Student: Which surface of the target does this binder cover?

The target, a serine/threonine-protein phosphatase: MEDKTFTKELDQWIEQLNDCKQLNESQVRTLCEKAKEILTKESNVQDVRCPVTVCGDVHGQFHDLMELFRIGGKSPDTNYLFMGDYVDRGYYSVETVTLLVALKVRYPERITILRGNHESRQITQVYGFYDECLRKYGNANVWKYFTDLFDYLPLTALVDGQIFCLHGGLSPSIDTLDHIRALDRLQEVPHEGPMCDLLWSDPDDRGGEPHVTRRTPDYFL

The starting design, an 89-residue minibinder: MIRLILLDRPSVILPIIPPDVRRDDDGDRVVVQTFTLGVWRREPGGFRRIVVRVEVITRPDGRRVLRVLRRDRSVEVRLRGNILVIVIR

Here is the predicted structure of the unmutated complex.
């Protein structure tokens, strides 16, 4: 069996996703399994090289993601770093996260996808992704495939050793990047502690001041 | 909205956060979306936060206004349609 056969299929899947057309359940399952193989080798502090386009929350806004690619360039021509929150709120979370994962599997050295606070089982059941998966697939299997995959997403990135990027903000309980590297990320987002802080902290609130408001969700408590 | 940051020529596409709907002093309904960026620059002695905090205000006629709440001098922010472009030097 040649890996070239899957690469050809994956290119067809990406073409379909670029037209905002979802993959079937079996294709999503295969995609998530291949993504896990790649992501399990990646660090909690993923090294990224310039030039890179760094991207924030997407929240199922597929057509804004297409505009992002028009402005920044197509993957893999442009190196991309996405800082989480691909799902929930918007209407096209399935197509959005599926495209980003497909691009990660196809071009693993040209795209980095980090975990946001919305890449979780609990939040996606409240803010839309679970319901979208049920509506588009008739069952919760695709939701389970993606939420299992989300545990594998790296937490932070360090660009050219200089620019530190993460979805939330630095934790009061984390003093060094090695503390982050030592975390076991392969779990659902905890309700408290350093991993929770990295994903839920408001970046504006973390710059050395005592934390005035923590975005840590009361919803979990 | 989506945040896009290019480190050689960075830009940020900010996500849609649930809008905060308010009435201004004239009674017009405006939709306010607040955006932040989780980026730090490595410097001698540690990491210095690169501050970008903005509001995108959508007026009833559909015009969008960018209000910069905080930004570092090393950062330029522009709004292009639904995309907030942030350049970090």
């Amino acid at each position: 069996m040649e890996d070239k056969t899957f690469t050809k299929e994956l290119d067809q899947w990406i073409e379909q996703l670029n037209d905002c057309k979802q993959l079937n359940e079996s294709q999503v399952r295969t995609l998530c399994e291949k993504a896990k193989e790649i992501l399990t080798k990646e660090s909690n502090v993923q090294d990224v090289r310039c030039p890179v386009t760094v991207c924030g929350d997407v929240h199922g806004q597929f057509h804004d993601l297409m505009e992002l690619f028009r402005i920044g360039g197509k993957s893999p021509d442009t190196n991309y770093l996405f800082m989480g929150d691909y799902v929930d709120r918007g209407y096209y979370s399935v197509e959005t996260v599926t495209l980003l994962v497909a691009l990660k599997v196809r071009y693993p050295e040209r795209i980095t996808i980090l975990r946001g606070n919305h890449e979780s089982r609990q939040i996606t059941q409240v803010y839309g992704f679970y319901d979208e998966c049920l509506r588009k697939y008739g069952n919760a299997n695709v939701w389970k495939y993606f939420t299992d995959l989300f545990d594998y997403l790296p937490l932070t990135a360090l660009v050219d050793g200089q620019i530190f990027c993460l979805h939330g903000g630095l934790s009061p309980s984390i003093d060094t990047l090695d503390h982050i590297r030592a975390l076991d990320r392969l779990q659902e987002v905890p309700h408290e502690g350093p991993m929770c802080d990295l994903l839920w902290s408001d970046p504006d609130d973390r710059g050395g001041e005592p934390h005035v408001t923590r975005r840590t969700p009361d919803y979990f408590l | 909205m989506i945040r896009l940051i290019l480190l050689d020529r960075p830009s940020v596409i900010l996500p849609i956060i649930p809008p905060d709907v308010r009435r201004d002093d004239d009674g017009d309904r405006v939709v306010v979306q607040t955006f932040t960026l989780g980026v730090w620059r490595r410097e001698p002695g540690g990491f210095r936060r690169i501050v970008v905090r903005v509001e995108v205000i959508t007026r009833p006629d559909g015009r969008r206004v960018l209000r910069v709440l905080r930004r570092d001098r090393s950062v330029e922010v522009r709004l292009r349609g639904n995309i907030l472009v942030i350049v970090i030097r």

Tutor: It covers target strands around Val54 and Phe164, a helix bearing Asp64 and Ile71, and loops including the one at Asp204. The structures are modelled, so every effect on binding is a prediction, not a measurement.

Student: With that design as the reference, what comes of swapping binder leucine 6 and arginine 70 to tyrosine?

Tutor: It ranks about the same, so the reference stays. Binder Leu6 only grazes the target around Val54, as Arg70 does at target Asp204. The pose shifts, and neither tyrosine finds a lasting contact.

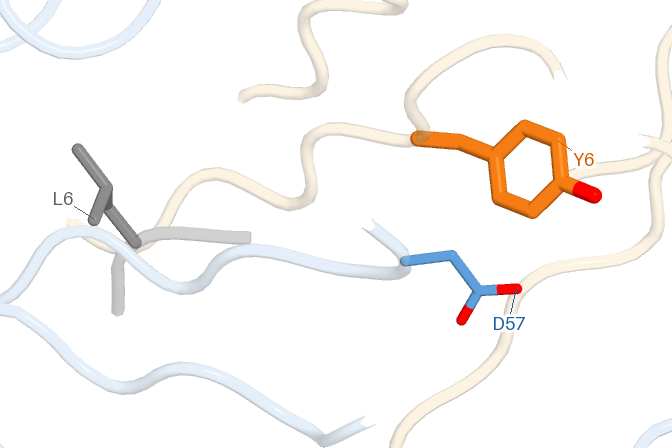
Leucine 6 to tyrosine near target Asp57, with the old side chain gray, the new one orange and the target blue. The close-ups each come from a single predicted structure, whose polar contacts are dashed; the discussion ignores those that don't recur across predictions.

Student: What about glycine 38 to proline with phenylalanine 47 to arginine?

Tutor: The pair is predicted to weaken binding greatly. In the reference, Gly38 brushes target Leu166 and Pro203, while Phe47 rests against target Leu158, Phe164 and Leu177. A charge probably suits that greasy patch poorly, but the variant cannot be placed reliably, and neither swap is isolated.

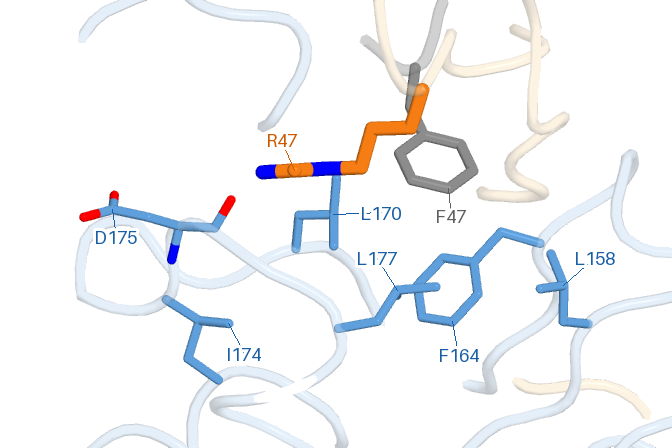
Phenylalanine 47 to arginine, overlaid on the earlier pose by target Leu158, Phe164 and Leu177.

Student: And arginine 42 to glutamate with arginine 53 to methionine?

Tutor: That ranks far worse. Binder Arg42 hydrogen-bonds to the backbone of target Gly161 and Gln162, and binder Arg53 forms a salt bridge with target Asp204. Reversing one charge and removing the other may undo these polar links, though no dependable pose shows which matters.

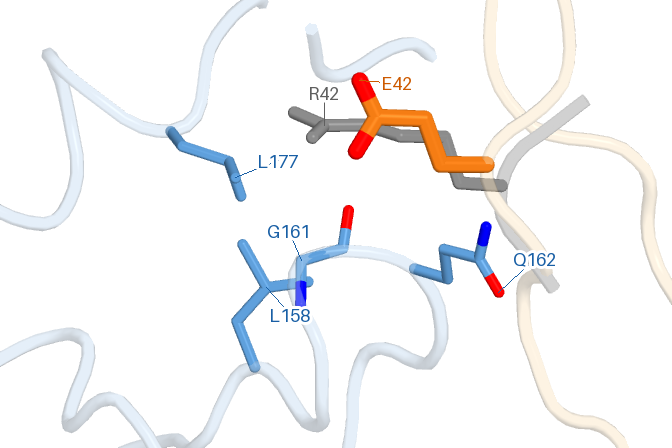
Arginine 42 to glutamate beside target Gly161 and Gln162.

Student: How does arginine 3 to leucine fare?

Tutor: It ranks better and becomes the reference. On the binder's first strand, Arg3 hardly reaches target Val54 and Leu68, whereas Leu3 settles against Val54 in a shifted pose. A nonpolar side chain is plausibly a better neighbour for valine.

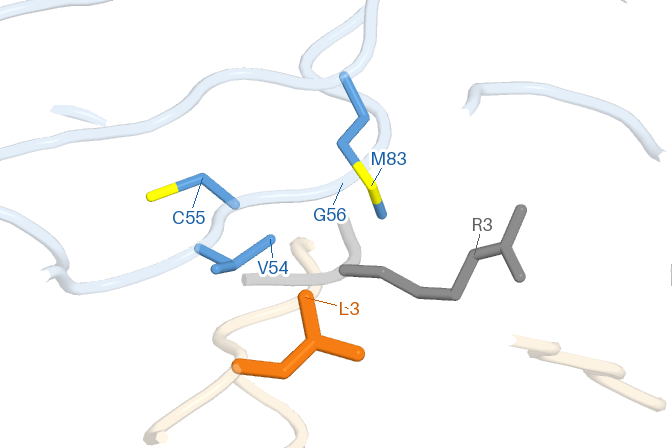
Arginine 3 to leucine near target Val54, Cys55 and Gly56.

Student: On the same strand, what does leucine 6 to proline do?

Tutor: Predicted binding weakens sharply. In the new reference, Leu6 lies against target Val58, Asp64 and Leu68, while the variant has no trustworthy placement. Proline is shorter and restricts the backbone, which this particular design may not accommodate.

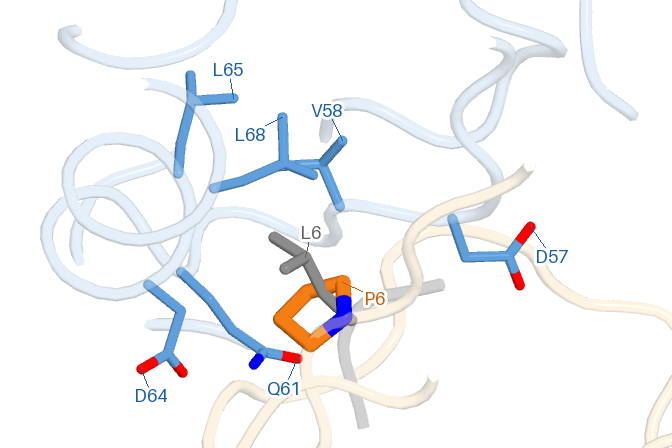
Leucine 6 to proline, overlaid on the earlier pose by target Val58, Asp64 and Leu68.

Student: What happens with isoleucine 17 to tyrosine?

Tutor: This round ranks worse. Ile17, in a binder loop, has no consistent target partner, while the tyrosine leans on target Arg206. The added contact doesn't explain the decline.

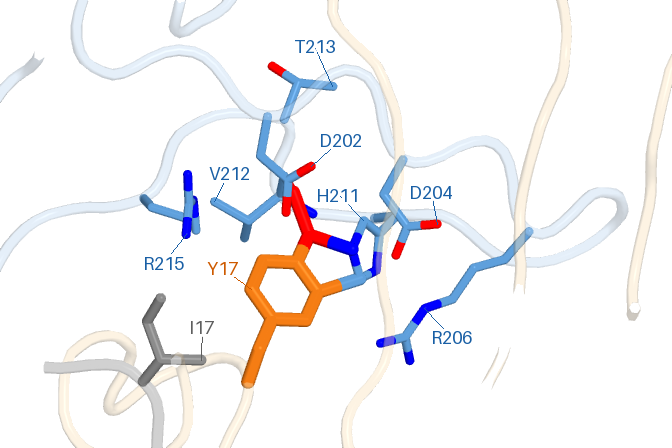
Isoleucine 17 to tyrosine near target Asp204, Arg206 and His211.

Student: Suppose we take glycine 38 to leucine and arginine 42 to proline?

Tutor: Together they rank far worse, leaving the pose uncertain. Binder Gly38 merely skims target Pro203, but Arg42 bonds to target Gly161 and Gln162 and pairs with target Asp218. Proline lacks both the charge and a backbone NH, a possible cause, although the bulkier leucine may contribute.

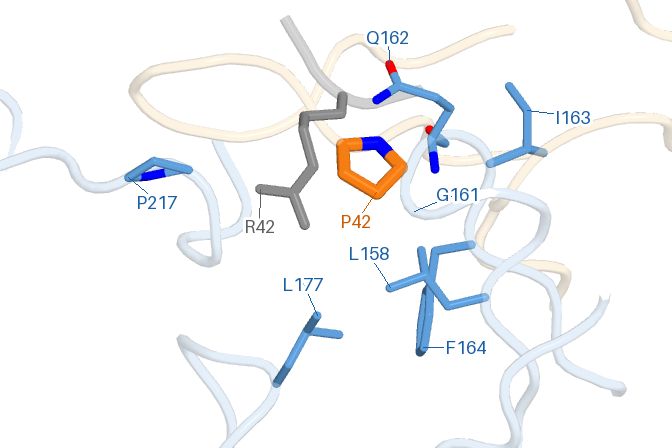
Arginine 42 to proline, overlaid on the earlier pose by target Gly161, Gln162 and Pro217.

Student: What about aspartate 8 to proline?

Tutor: The swap is predicted to strengthen binding, and it joins Leu3 in the reference. Binder Asp8 lightly touches target Gln61 and Arg89, and Pro8 keeps only the faint Gln61 contact. That explains little, though proline might steady this loop.

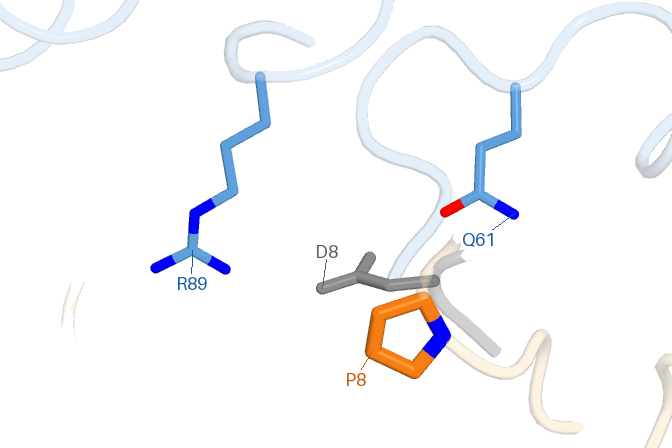
Aspartate 8 to proline beside target Gln61 and Arg89.

Student: And glycine 46 to phenylalanine?

Tutor: The ranking is essentially unchanged, so glycine stays. On the binder's fifth strand, Gly46 grazes target Thr216, Pro217, Tyr219 and Leu221. The ring sits against Leu221, with no evident benefit.

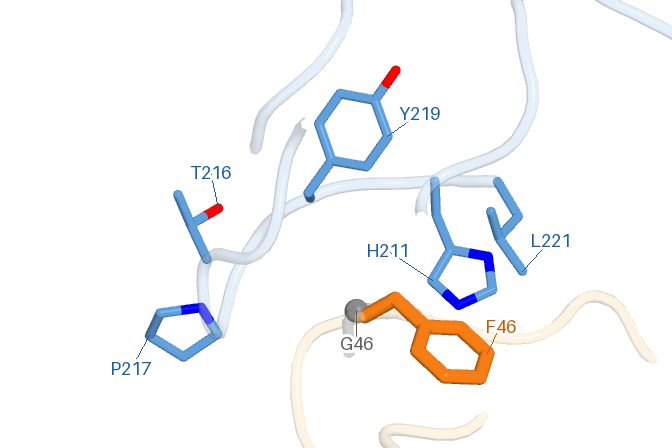
Glycine 46 to phenylalanine near target Pro217, Tyr219 and Leu221.

Student: How does arginine 49 to lysine compare?

Tutor: It comes out about level and isn't kept. Binder Arg49 makes a salt bridge with target Asp204 and hydrogen-bonds to the backbone there and at Pro203. Lysine retains just the Pro203 bond, suggesting the bridge is dispensable here.

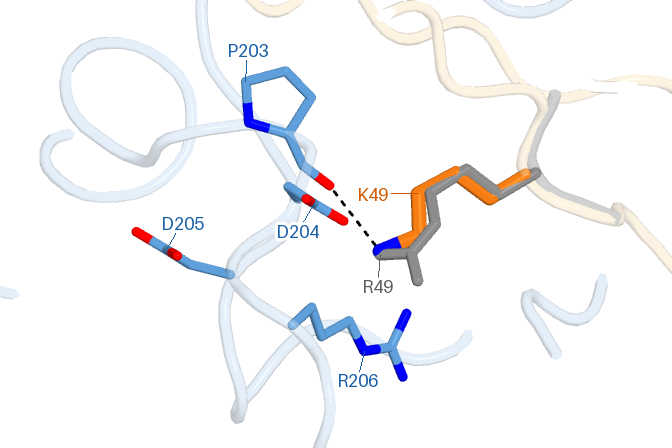
Arginine 49 to lysine beside target Pro203 and Asp204.

Student: What does phenylalanine 47 to arginine do alone?

Tutor: It is predicted to weaken binding. Binder Phe47 nestles among target Leu158, Phe164, Leu177 and Phe220, with backbone bonds to target Tyr219 and Leu221. Arginine only brushes target Leu170. The pose shifts, and despite new contacts elsewhere, binder Trp40 loses target Leu166. This patch appears to prefer a hydrophobic ring to a charge.

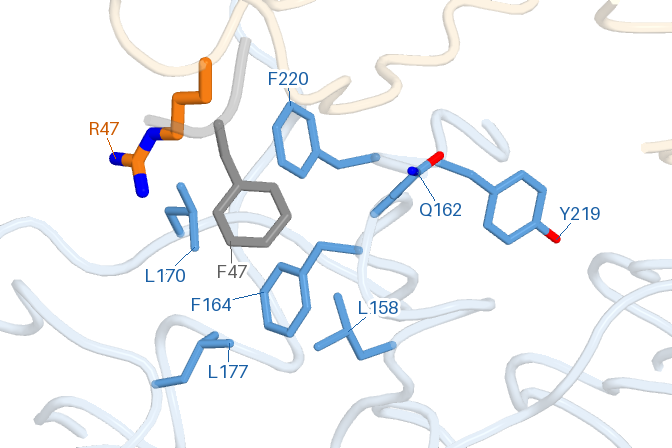
Phenylalanine 47 to arginine among target Leu158, Phe164, Leu170 and Leu177.

Student: What about isoleucine 2 and valine 12, both to phenylalanine?

Tutor: The combination ranks worse. Binder Ile2 shares a backbone hydrogen bond with target Val54, which Phe2 loses. In the binder loop, Val12 has no stable contact and Phe12 scarcely meets target Gly56. Lost strand pairing could be responsible, but the swaps aren't separated.

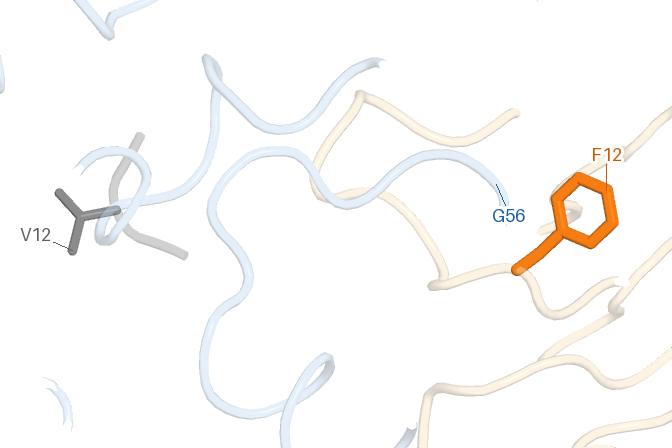
Valine 12 to phenylalanine near target Gly56.

Student: And leucine 7 to tyrosine with tryptophan 40 to isoleucine?

Tutor: Much weaker binding is predicted. Both binder positions keep their backbone bonds, 7 to target Gln61 and 40 to target Phe164. However, Trp40 spans target Phe164, Leu166, Leu170, Pro203 and Phe220, while isoleucine reaches only Phe164 and Leu170. Binder Phe47 also loses target Phe164. The smaller side chain probably underfills the site, though Tyr7 may share the blame.

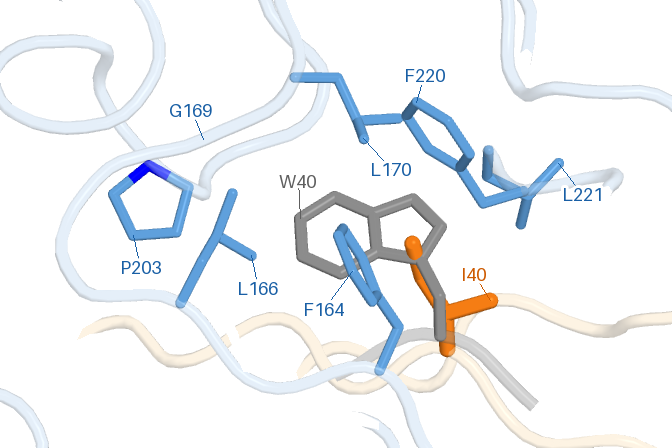
Tryptophan 40 to isoleucine among target Phe164, Leu166, Leu170 and Phe220.

Student: How about tryptophan 40 to leucine with arginine 42 to proline?

Tutor: This round ranks far worse. Binder Leu40 keeps the backbone bond to target Phe164 but gives up target Leu166 and Pro203. Binder Pro42 rests on target Leu158, Gln162 and Leu177, without arginine's hydrogen bonds or salt bridge. The pose moves, and contacts gained elsewhere apparently don't compensate. Either swap could be costly.

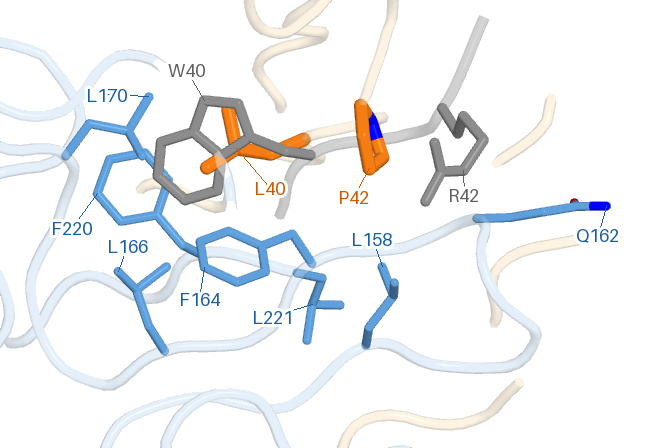
Tryptophan 40 to leucine and arginine 42 to proline near target Gln162, Phe164 and Leu166.

Student: What comes of leucine 6 to proline with glycine 38 to proline?

Tutor: The pair ranks better and enters the reference. Where binder Gly38 only skims target Pro203, Pro38 lies against target Leu166 and His167 and makes a backbone hydrogen bond with Leu166. Binder Pro6 keeps target Asp64 and Leu68 but loses Val58. Elsewhere, binder Arg9 gains a backbone bond to target Gln61, while Arg42 loses its bridge to target Asp218.

Pro38 may shape its loop to fit, but neither swap earns sole credit. Pro6 ranks far worse in a design lacking Pro8 and Pro38, as does Pro38 alongside Arg47, so context seems to matter.

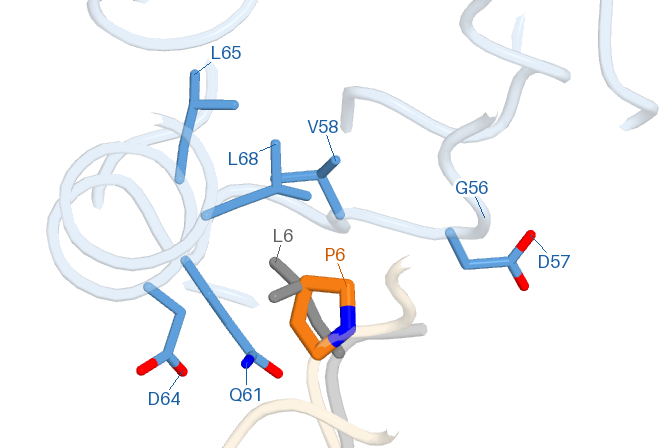
Leucine 6 to proline beside target Val58, Asp64 and Leu68.

Student: Which design is best overall?

Tutor: The one carrying Leu3, Pro6, Pro8 and Pro38, which ranks far better than the start and has a confidently predicted interface.

Its sequence: MILLIPLPRPSVILPIIPPDVRRDDDGDRVVVQTFTLPVWRREPGGFRRIVVRVEVITRPDGRRVLRVLRRDRSVEVRLRGNILVIVIR

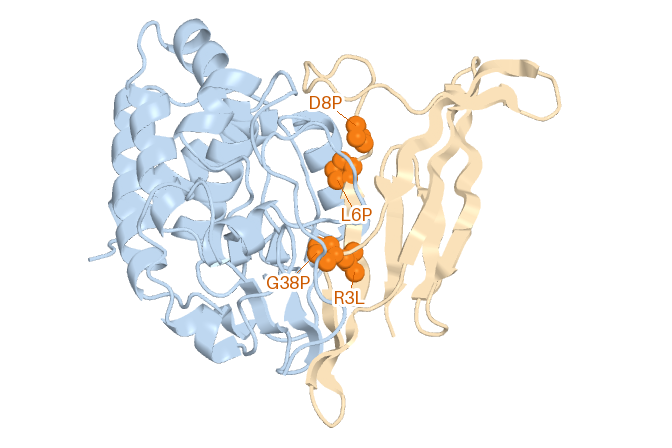
The final complex, with the target pale blue, the binder pale orange and side chains that differ from the start as orange spheres.

Student: So what does this target want from a binder?

Tutor: The predictions favor large aromatics at binder positions 40 and 47, covering the hydrophobic surface around target Phe164, with Arg42 hydrogen-bonding to target Gly161 and Gln162. They also favor a first strand that pairs with target Val54 through Ile2 and offers a nonpolar side chain at position 3. Proline suits binder position 8 and, in that background, 6 and 38 together, while position 49 accepts arginine or lysine.

They disfavor arginine at binder position 47, tyrosine at 17, and Pro6 without the other new prolines. On evidence from paired swaps only, they also argue against shrinking Trp40, putting glutamate or proline at 42, or placing phenylalanines at 2 and 12.